# Mutating a helical minibinder against a PilZ domain-containing protein

The starting design is a 93-residue minibinder that lays its first two helices, and the loop between them, against a PilZ domain-containing protein from an unclassified Bradyrhizobium.

Target sequence: MALLFGRKSRSVRRRVNQDAWMSLEGDFAARKCTVVDISENGAKLKIEDPQFIRPQFRLKFSRTDHGRRCKVAWRKGLLLGVEFL

Starting design: GEKEKEIVKELAAEFKNVLEQLVKSKGVSEKSFKNFLEQFKSDLKKLIERGRKDLAAELFKRMKEAYKKMPKISGKFKKILKEFLKELAKILQ

In silico complex, binder last:
Amino acid sequence: MALLFGRKSRSVRRRVNQDAWMSLEGDFAARKCTVVDISENGAKLKIEDPQFIRPQFRLKFSRTDHGRRCKVAWRKGLLLGVEFL
Amino acid sequence: GEKEKEIVKELAAEFKNVLEQLVKSKGVSEKSFKNFLEQFKSDLKKLIERGRKDLAAELFKRMKEAYKKMPKISGKFKKILKEFLKELAKILQ
Repeated sequence: MALLFGRKSRSVRRRVNQDAWMSLEGDFAARKCTVVDISENGAKLKIEDPQFIRPQFRLKFSRTDHGRRCKVAWRKGLLLGVEFL
Repeated sequence: GEKEKEIVKELAAEFKNVLEQLVKSKGVSEKSFKNFLEQFKSDLKKLIERGRKDLAAELFKRMKEAYKKMPKISGKFKKILKEFLKELAKILQ
């Protein structure tokens, strides 16, 4: 009998519904989005026309934040699933 | 430096992808598209503000090249794109 939550491949997702920004280095190509939920390994983002979003970018909760590098895992409707790198 | 040159390549590739997705996708609004174009304009101005008007001109050149290769862009989006490119040309004068 053991609690192995930290050893599972899935991470717990926390709903935040918070404004964020997607950008290249130096805040180039900054696009605003909503982070619907987030975990240690990824996030679900809401944005108009997610097919326009580049495959990799930095996700930031402030324009001045360094943020985290991520890659697009999937696109569906207004949603964008990302994995942190 | 090298970081700004790489950013120009990435911005140009993103612009090309936006145009490609515009041709493939349905339901893209004029407002949404104009918002994307405003971000590219802001990025071009940022390059100029950082003393890299040469790279801003290179970005503009690549955008024009991408536009010329997309003859299937529809009338309303084509008009928006022409006005956008005209605005960028004026900024670079």

The binder's Ile7, Asp43, Lys46, Leu47 and Arg50 gather around the target's Phe28, which sits in a loop. The binder's Val18, Gln21, Val28 and Phe36 meet the target's Phe52, which sits in a helix. Polar links include a salt bridge from binder Glu14 to target Arg54 and a hydrogen bond from binder Ser32 to target Asp49.

All structures and outcomes here are computed, so a prediction rather than an experiment decides each comparison. Every round mutates the parent, meaning the best design so far, and is judged against it.

## Round 1: V28I

V28I, in the binder's connecting loop, is predicted to leave binding about the same. Isoleucine rests on the target's Phe52 just as valine does, so the extra carbon appears to add little. A salt bridge forms elsewhere, between binder Glu10 and target Arg54, but the parent stays in place.

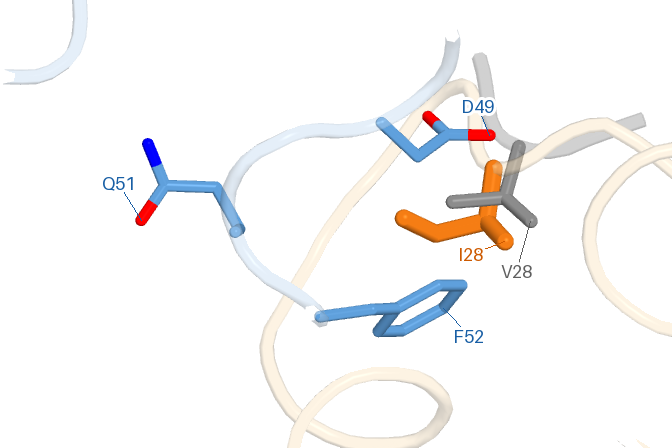
The V28I site near target Asp49, Gln51 and Phe52, with the old side chain in gray, the new one in orange and target residues in blue. Here and below, any dashes link polar atoms that lie close in one sampled model; some don't hold up in repeat predictions, and the text doesn't count them.

## Round 2: E10A

With E10A, in the first helix, expected affinity hardly moves. Glutamate lies against the target's Leu24, whereas alanine only grazes it. That contact seems dispensable in this parent, though removing it brings no advantage and Glu10 is retained.

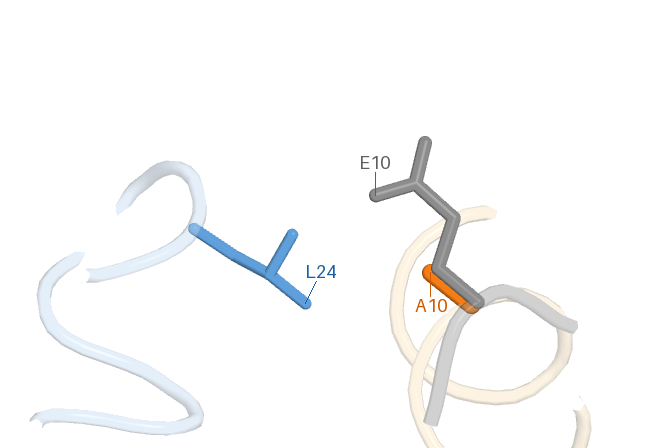
The E10A site beside target Leu24.

## Round 3: I7F, F36Y and D43Y

Together, I7F, F36Y and D43Y are predicted to impair binding severely. In the parent, Ile7 and Asp43 touch the target's Phe28, Asp43 hydrogen-bonds to the backbone of target Ala29, and Phe36 lies against target Arg31, Phe52 and Ile53. The variant cannot be placed reliably on the target, so its contacts are unknown. Larger aromatic side chains may crowd the interface, but no single mutation can be blamed, and all are discarded.

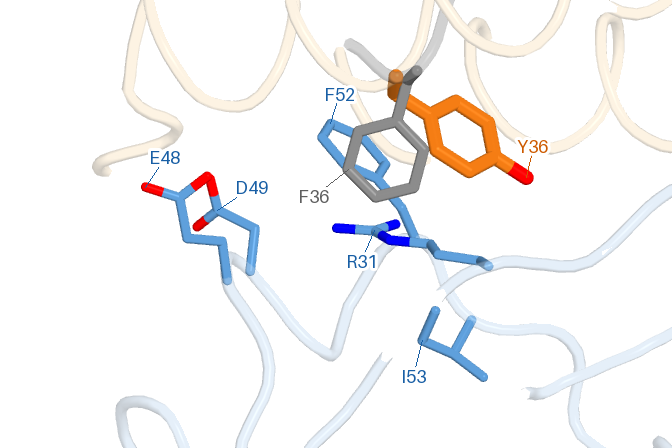
The F36Y site with target Arg31, Glu48, Asp49, Phe52 and Ile53.

## Round 4: V18G, F36K and D43R

The combination of V18G, F36K and D43R is far less likely to bind, by the model, and yields no dependable pose. It removes the Val18 and Phe36 side chains that cover the target's Phe52, along with the carboxylate that bonds to the target backbone at Ala29. It also adds positive charge to a face that meets target Arg31. Any of these could contribute, and the parent is kept.

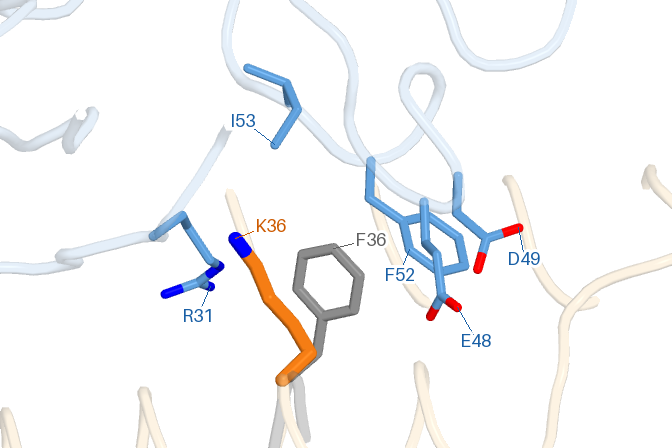
The F36K site with target Arg31, Asp49, Phe52 and Ile53, the variant laid onto the earlier design's pose.

## Round 5: L22V

L22V scores about level with the parent. Leu22, in the first helix, only brushes the target's Phe52, and valine makes no lasting target contact. Binder Val18 also slips off Phe52, and binder Gln21 off target Gln51, without an evident cost. The position appears peripheral, and leucine remains.

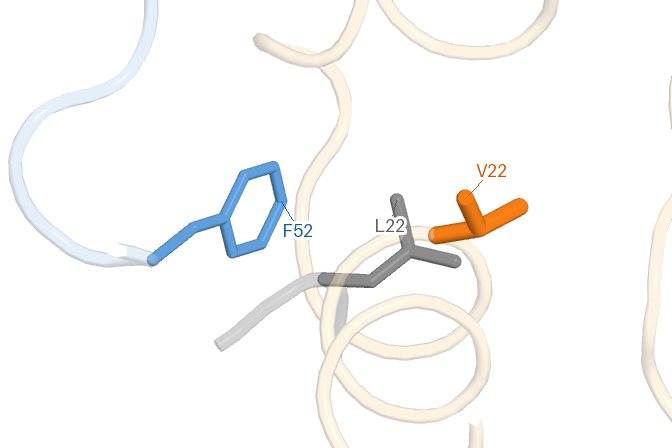
The L22V site near target Phe52.

## Round 6: V18D

V18D is expected to reduce affinity. Valine offers a nonpolar surface to the ring of the target's Phe52, while the aspartate variant has no trustworthy pose. A likely reason is that a carboxylate gives up favorable contact with water and gains little from an aromatic neighbor. The mutation is dropped.

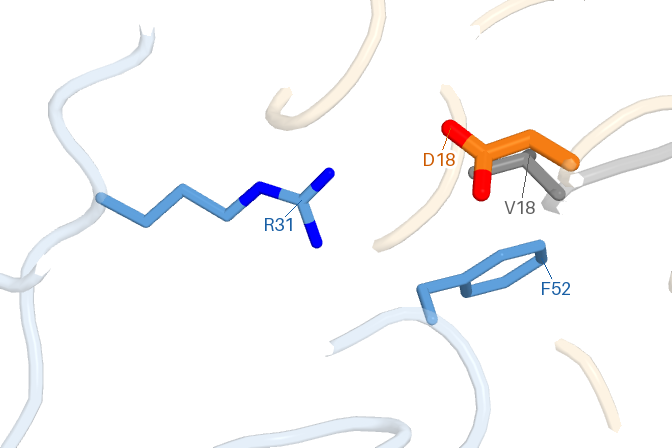
The V18D site with target Arg31 and Phe52.

## Round 7: F40E

Predicted binding is essentially unchanged by F40E, in the second helix. Neither side chain touches the target consistently, which may explain why such a drastic swap is tolerated. Elsewhere, binder Glu10 gains a salt bridge to target Arg54 and binder Phe36 loses contact with target Arg31. The parent keeps Phe40.

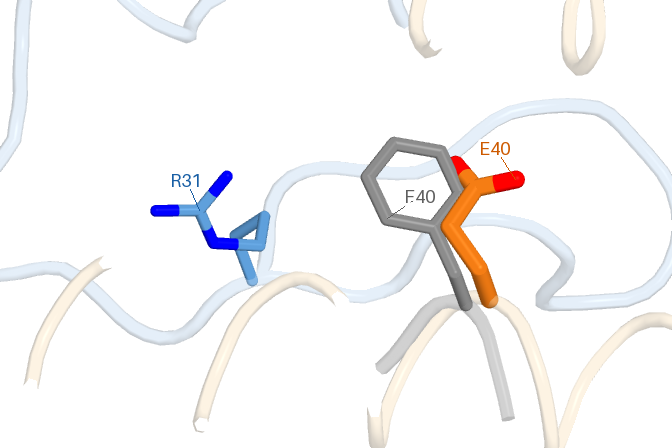
The F40E site with target Arg31.

## Round 8: L47D

L47D is predicted to diminish binding sharply. Leu47, in the second helix, presses against the target's Phe28, and with aspartate the model finds no convincing arrangement of the complex. This suggests that Phe28 needs a hydrophobic partner here, which a short, charged side chain cannot supply. Leucine stays.

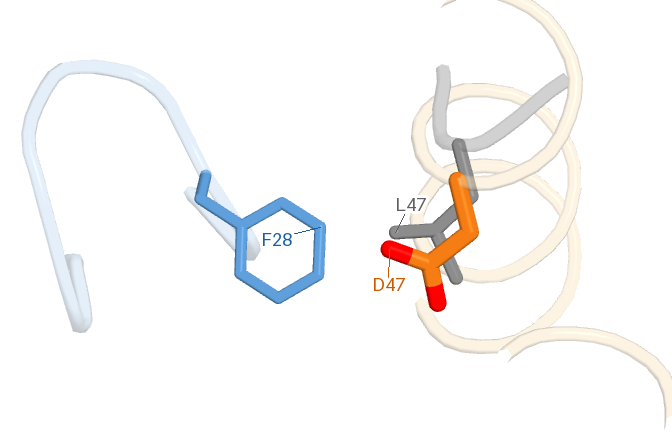
The L47D site facing target Phe28.

## Round 9: E14I

E14I is predicted to boost binding, and the variant becomes the parent. The first helix gives up the salt bridge from Glu14 to the target's Arg54, and isoleucine instead nestles against both Arg54 and target Leu24. Exposed salt bridges compete with water and often contribute little. Covering a leucine and the hydrocarbon portion of an arginine is plausibly worth more.

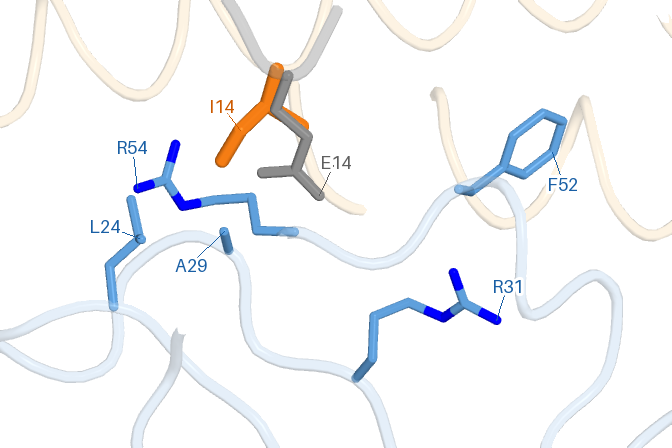
The E14I site among target Leu24, Ala29, Arg31, Phe52 and Arg54.

## Round 10: V18S

V18S scores below the new parent and is set aside. Serine still reaches the target's Phe52, although binder Phe36 loses its contact with target Arg31. Taken with the aspartate result, this suggests that position 18 needs nonpolar surface, and that merely touching the ring is not enough.

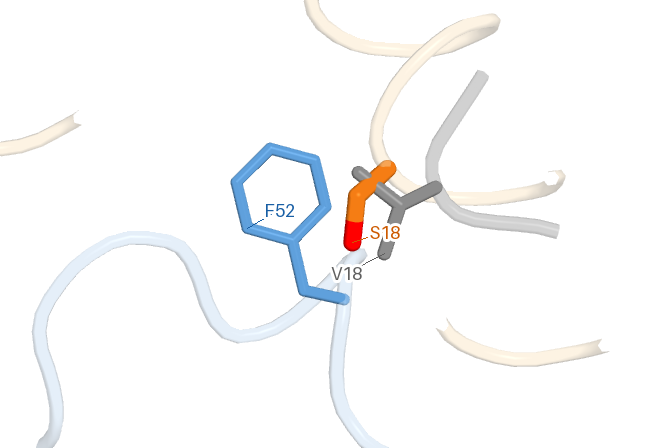
The V18S site against target Phe52.

## Round 11: N17L

N17L is expected to enhance affinity and is carried forward. Asn17, in the first helix, only skims the target's Gln51 and Phe52, whereas leucine settles onto Phe52. Replacing a polar amide with a branched hydrocarbon probably extends the hydrophobic cover over the ring.

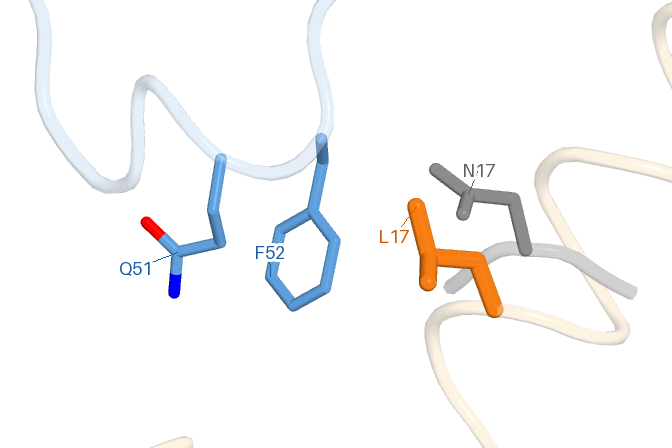
The N17L site beside target Gln51 and Phe52.

## Round 12: Q39M

With Q39M, the design is more likely to bind, by the model, and it takes over as parent. Gln39, in the second helix, contacts the target's Ala29 at this stage, and methionine spans both Ala29 and Arg31. Its flexible, nonpolar chain may suit the alanine methyl and the arginine stalk better than an amide does. The gain comes even though binder Leu11 loses touch with target Phe28.

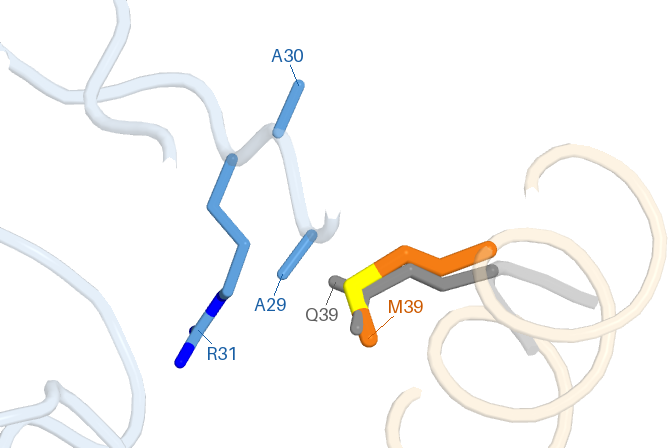
The Q39M site along target Ala29, Ala30 and Arg31.

## Round 13: L11F

L11F is predicted to impair binding heavily. Leu11, in the first helix, sits against the target's Ala29, and the phenylalanine variant has no reliable placement. Both residues are hydrophobic, so shape is the likelier problem: a rigid ring may not fit so near the target loop. Leu11 is retained.

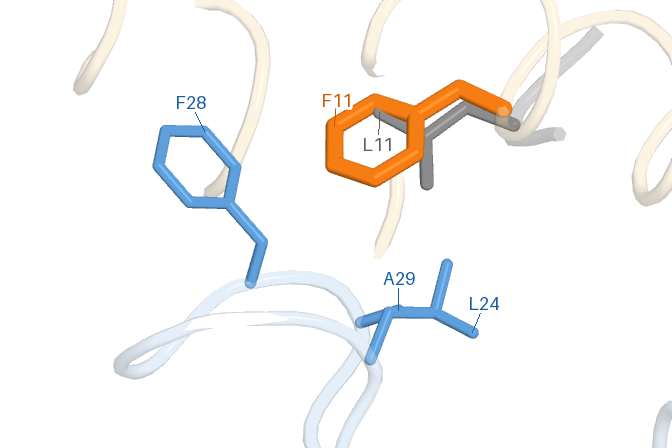
The L11F site with target Leu24, Phe28 and Ala29.

## Round 14: V28A

V28A scores far below the parent and is not adopted. Alanine no longer holds the contact that valine makes with the target's Phe52. The parent's salt bridge from binder Glu10 to target Arg54 also disappears, while binder Ser32 comes to rest on target Glu48. Since isoleucine was tolerated earlier, this loop position seems to need enough hydrophobic bulk to reach the ring.

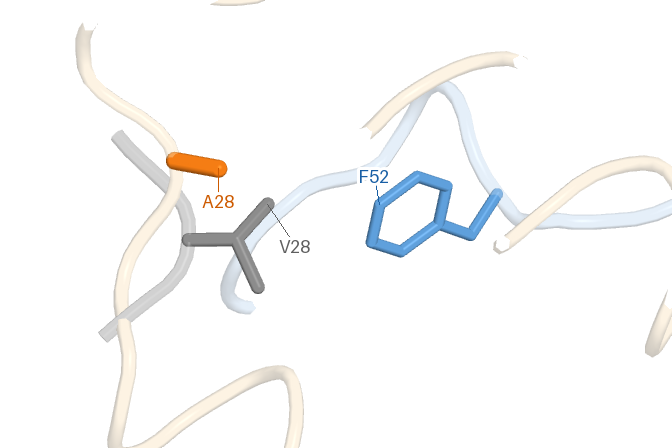
The V28A site near target Phe52.

## Round 15: R50K

R50K makes little difference to expected affinity, and the parent stands. Arg50, in the second helix, hydrogen-bonds to the backbone of the target's Gly26 and leans on Phe28. Lysine keeps only the Phe28 contact, which suggests that the hydrogen bond is expendable and that either long, basic side chain will serve.

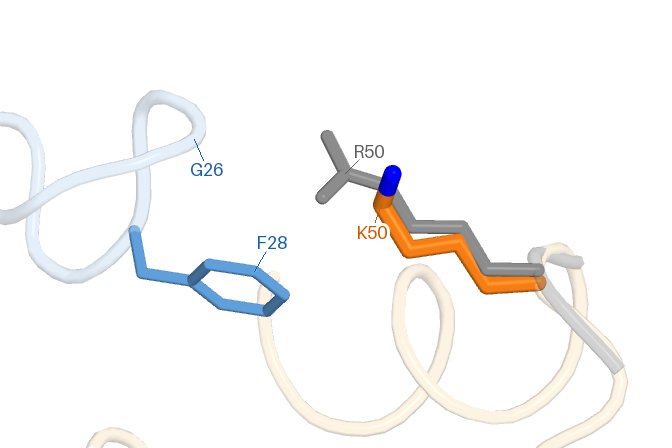
The R50K site with target Gly26 and Phe28.

## Round 16: I7V, V18L and S42N

As a set, I7V, V18L and S42N are predicted to improve binding, and all three enter the parent. Val7 keeps the contact that Ile7 makes with the target's Phe28 but gives up target Glu25. Leu18 lies on target Phe52 as valine did, and position 42 has no steady partner on the target before or after. Elsewhere, binder Leu11, Ile14 and Phe36 gain contacts with target Leu24, Phe52 and Asp49, respectively. A larger hydrophobic residue at position 18 fits the earlier results there, but the benefit cannot be assigned to one mutation.

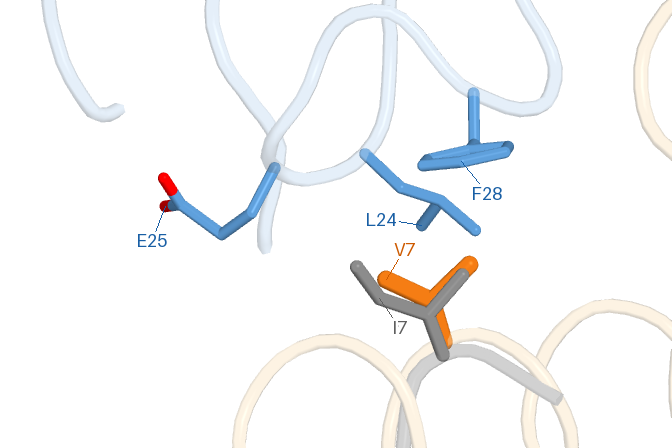
The I7V site with target Leu24, Glu25 and Phe28.

## Round 17: F36I

F36I is expected to reduce affinity, so phenylalanine is kept. Phe36 spans the target's Arg31, Asp49 and Phe52, while isoleucine reaches only Phe52. Binder Leu11 also loses target Leu24, and a new hydrogen bond from the backbone of binder Gly27 to target Gln51 does not make up the difference. The broad ring appears to fill this space in a way that hydrophobicity alone cannot.

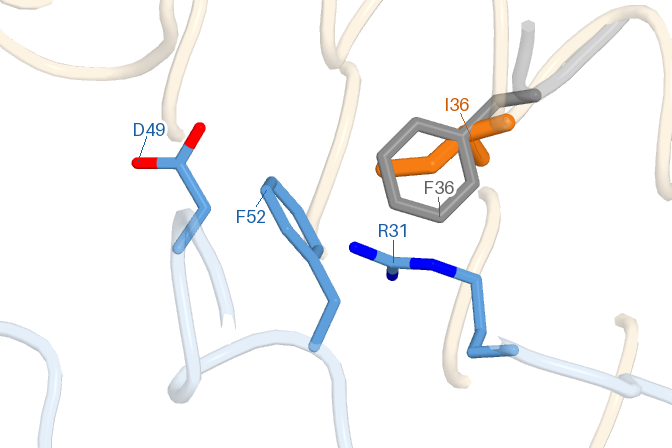
The F36I site among target Arg31, Asp49 and Phe52.

## The final design

The best design overall is the one from round 16, carrying I7V, E14I, N17L, V18L, Q39M and S42N. It scores far above the starting design, and its interface is predicted with confidence.

Final design: GEKEKEVVKELAAIFKLLLEQLVKSKGVSEKSFKNFLEMFKNDLKKLIERGRKDLAAELFKRMKEAYKKMPKISGKFKKILKEFLKELAKILQ

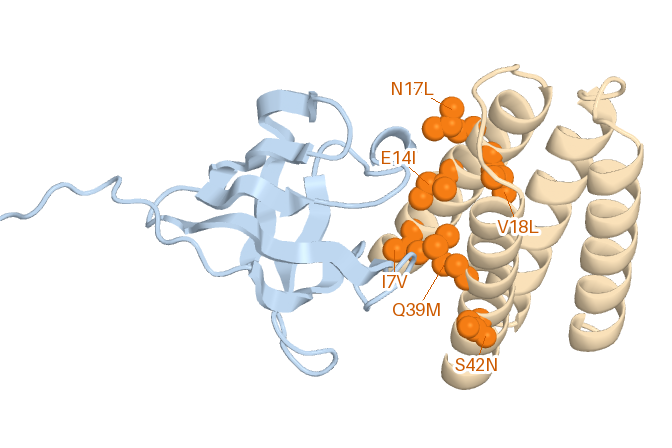
The whole final complex, with the target in pale blue, the binder in pale orange and the side chains that differ from the start as orange spheres.

## What this target wants from a binder

The predictions favor close hydrophobic cover of the target's Phe52 and Phe28. Around Phe52, they prefer aliphatic side chains at binder positions 14, 17 and 18, valine or isoleucine at 28, and phenylalanine at 36. Around Phe28, they favor leucine at binder position 47, accompanied by valine or isoleucine at 7 and arginine or lysine at 50. Between the rings, binder Leu11 and Met39 supply nonpolar surface for target Leu24, Ala29 and Arg31.

Polar contacts border this core in the final model. Binder Glu10 pairs with target Arg54, Gln21 with Gln51, Ser32 with Asp49, Asp43 with the Ala29 backbone, and Lys46 with Asp27, although Lys46 also lies near the like charge of target Arg63. Most of these were never tested alone, and giving up the bonds made by binder Glu14 and Arg50 carried no predicted penalty.

The predictions argue against aspartate at binder positions 18 and 47, serine at 18, smaller side chains such as alanine at 28 or isoleucine at 36, and phenylalanine at 11. What they favor is nonpolar surface sized to each site, with charged groups kept off the core around the two target rings.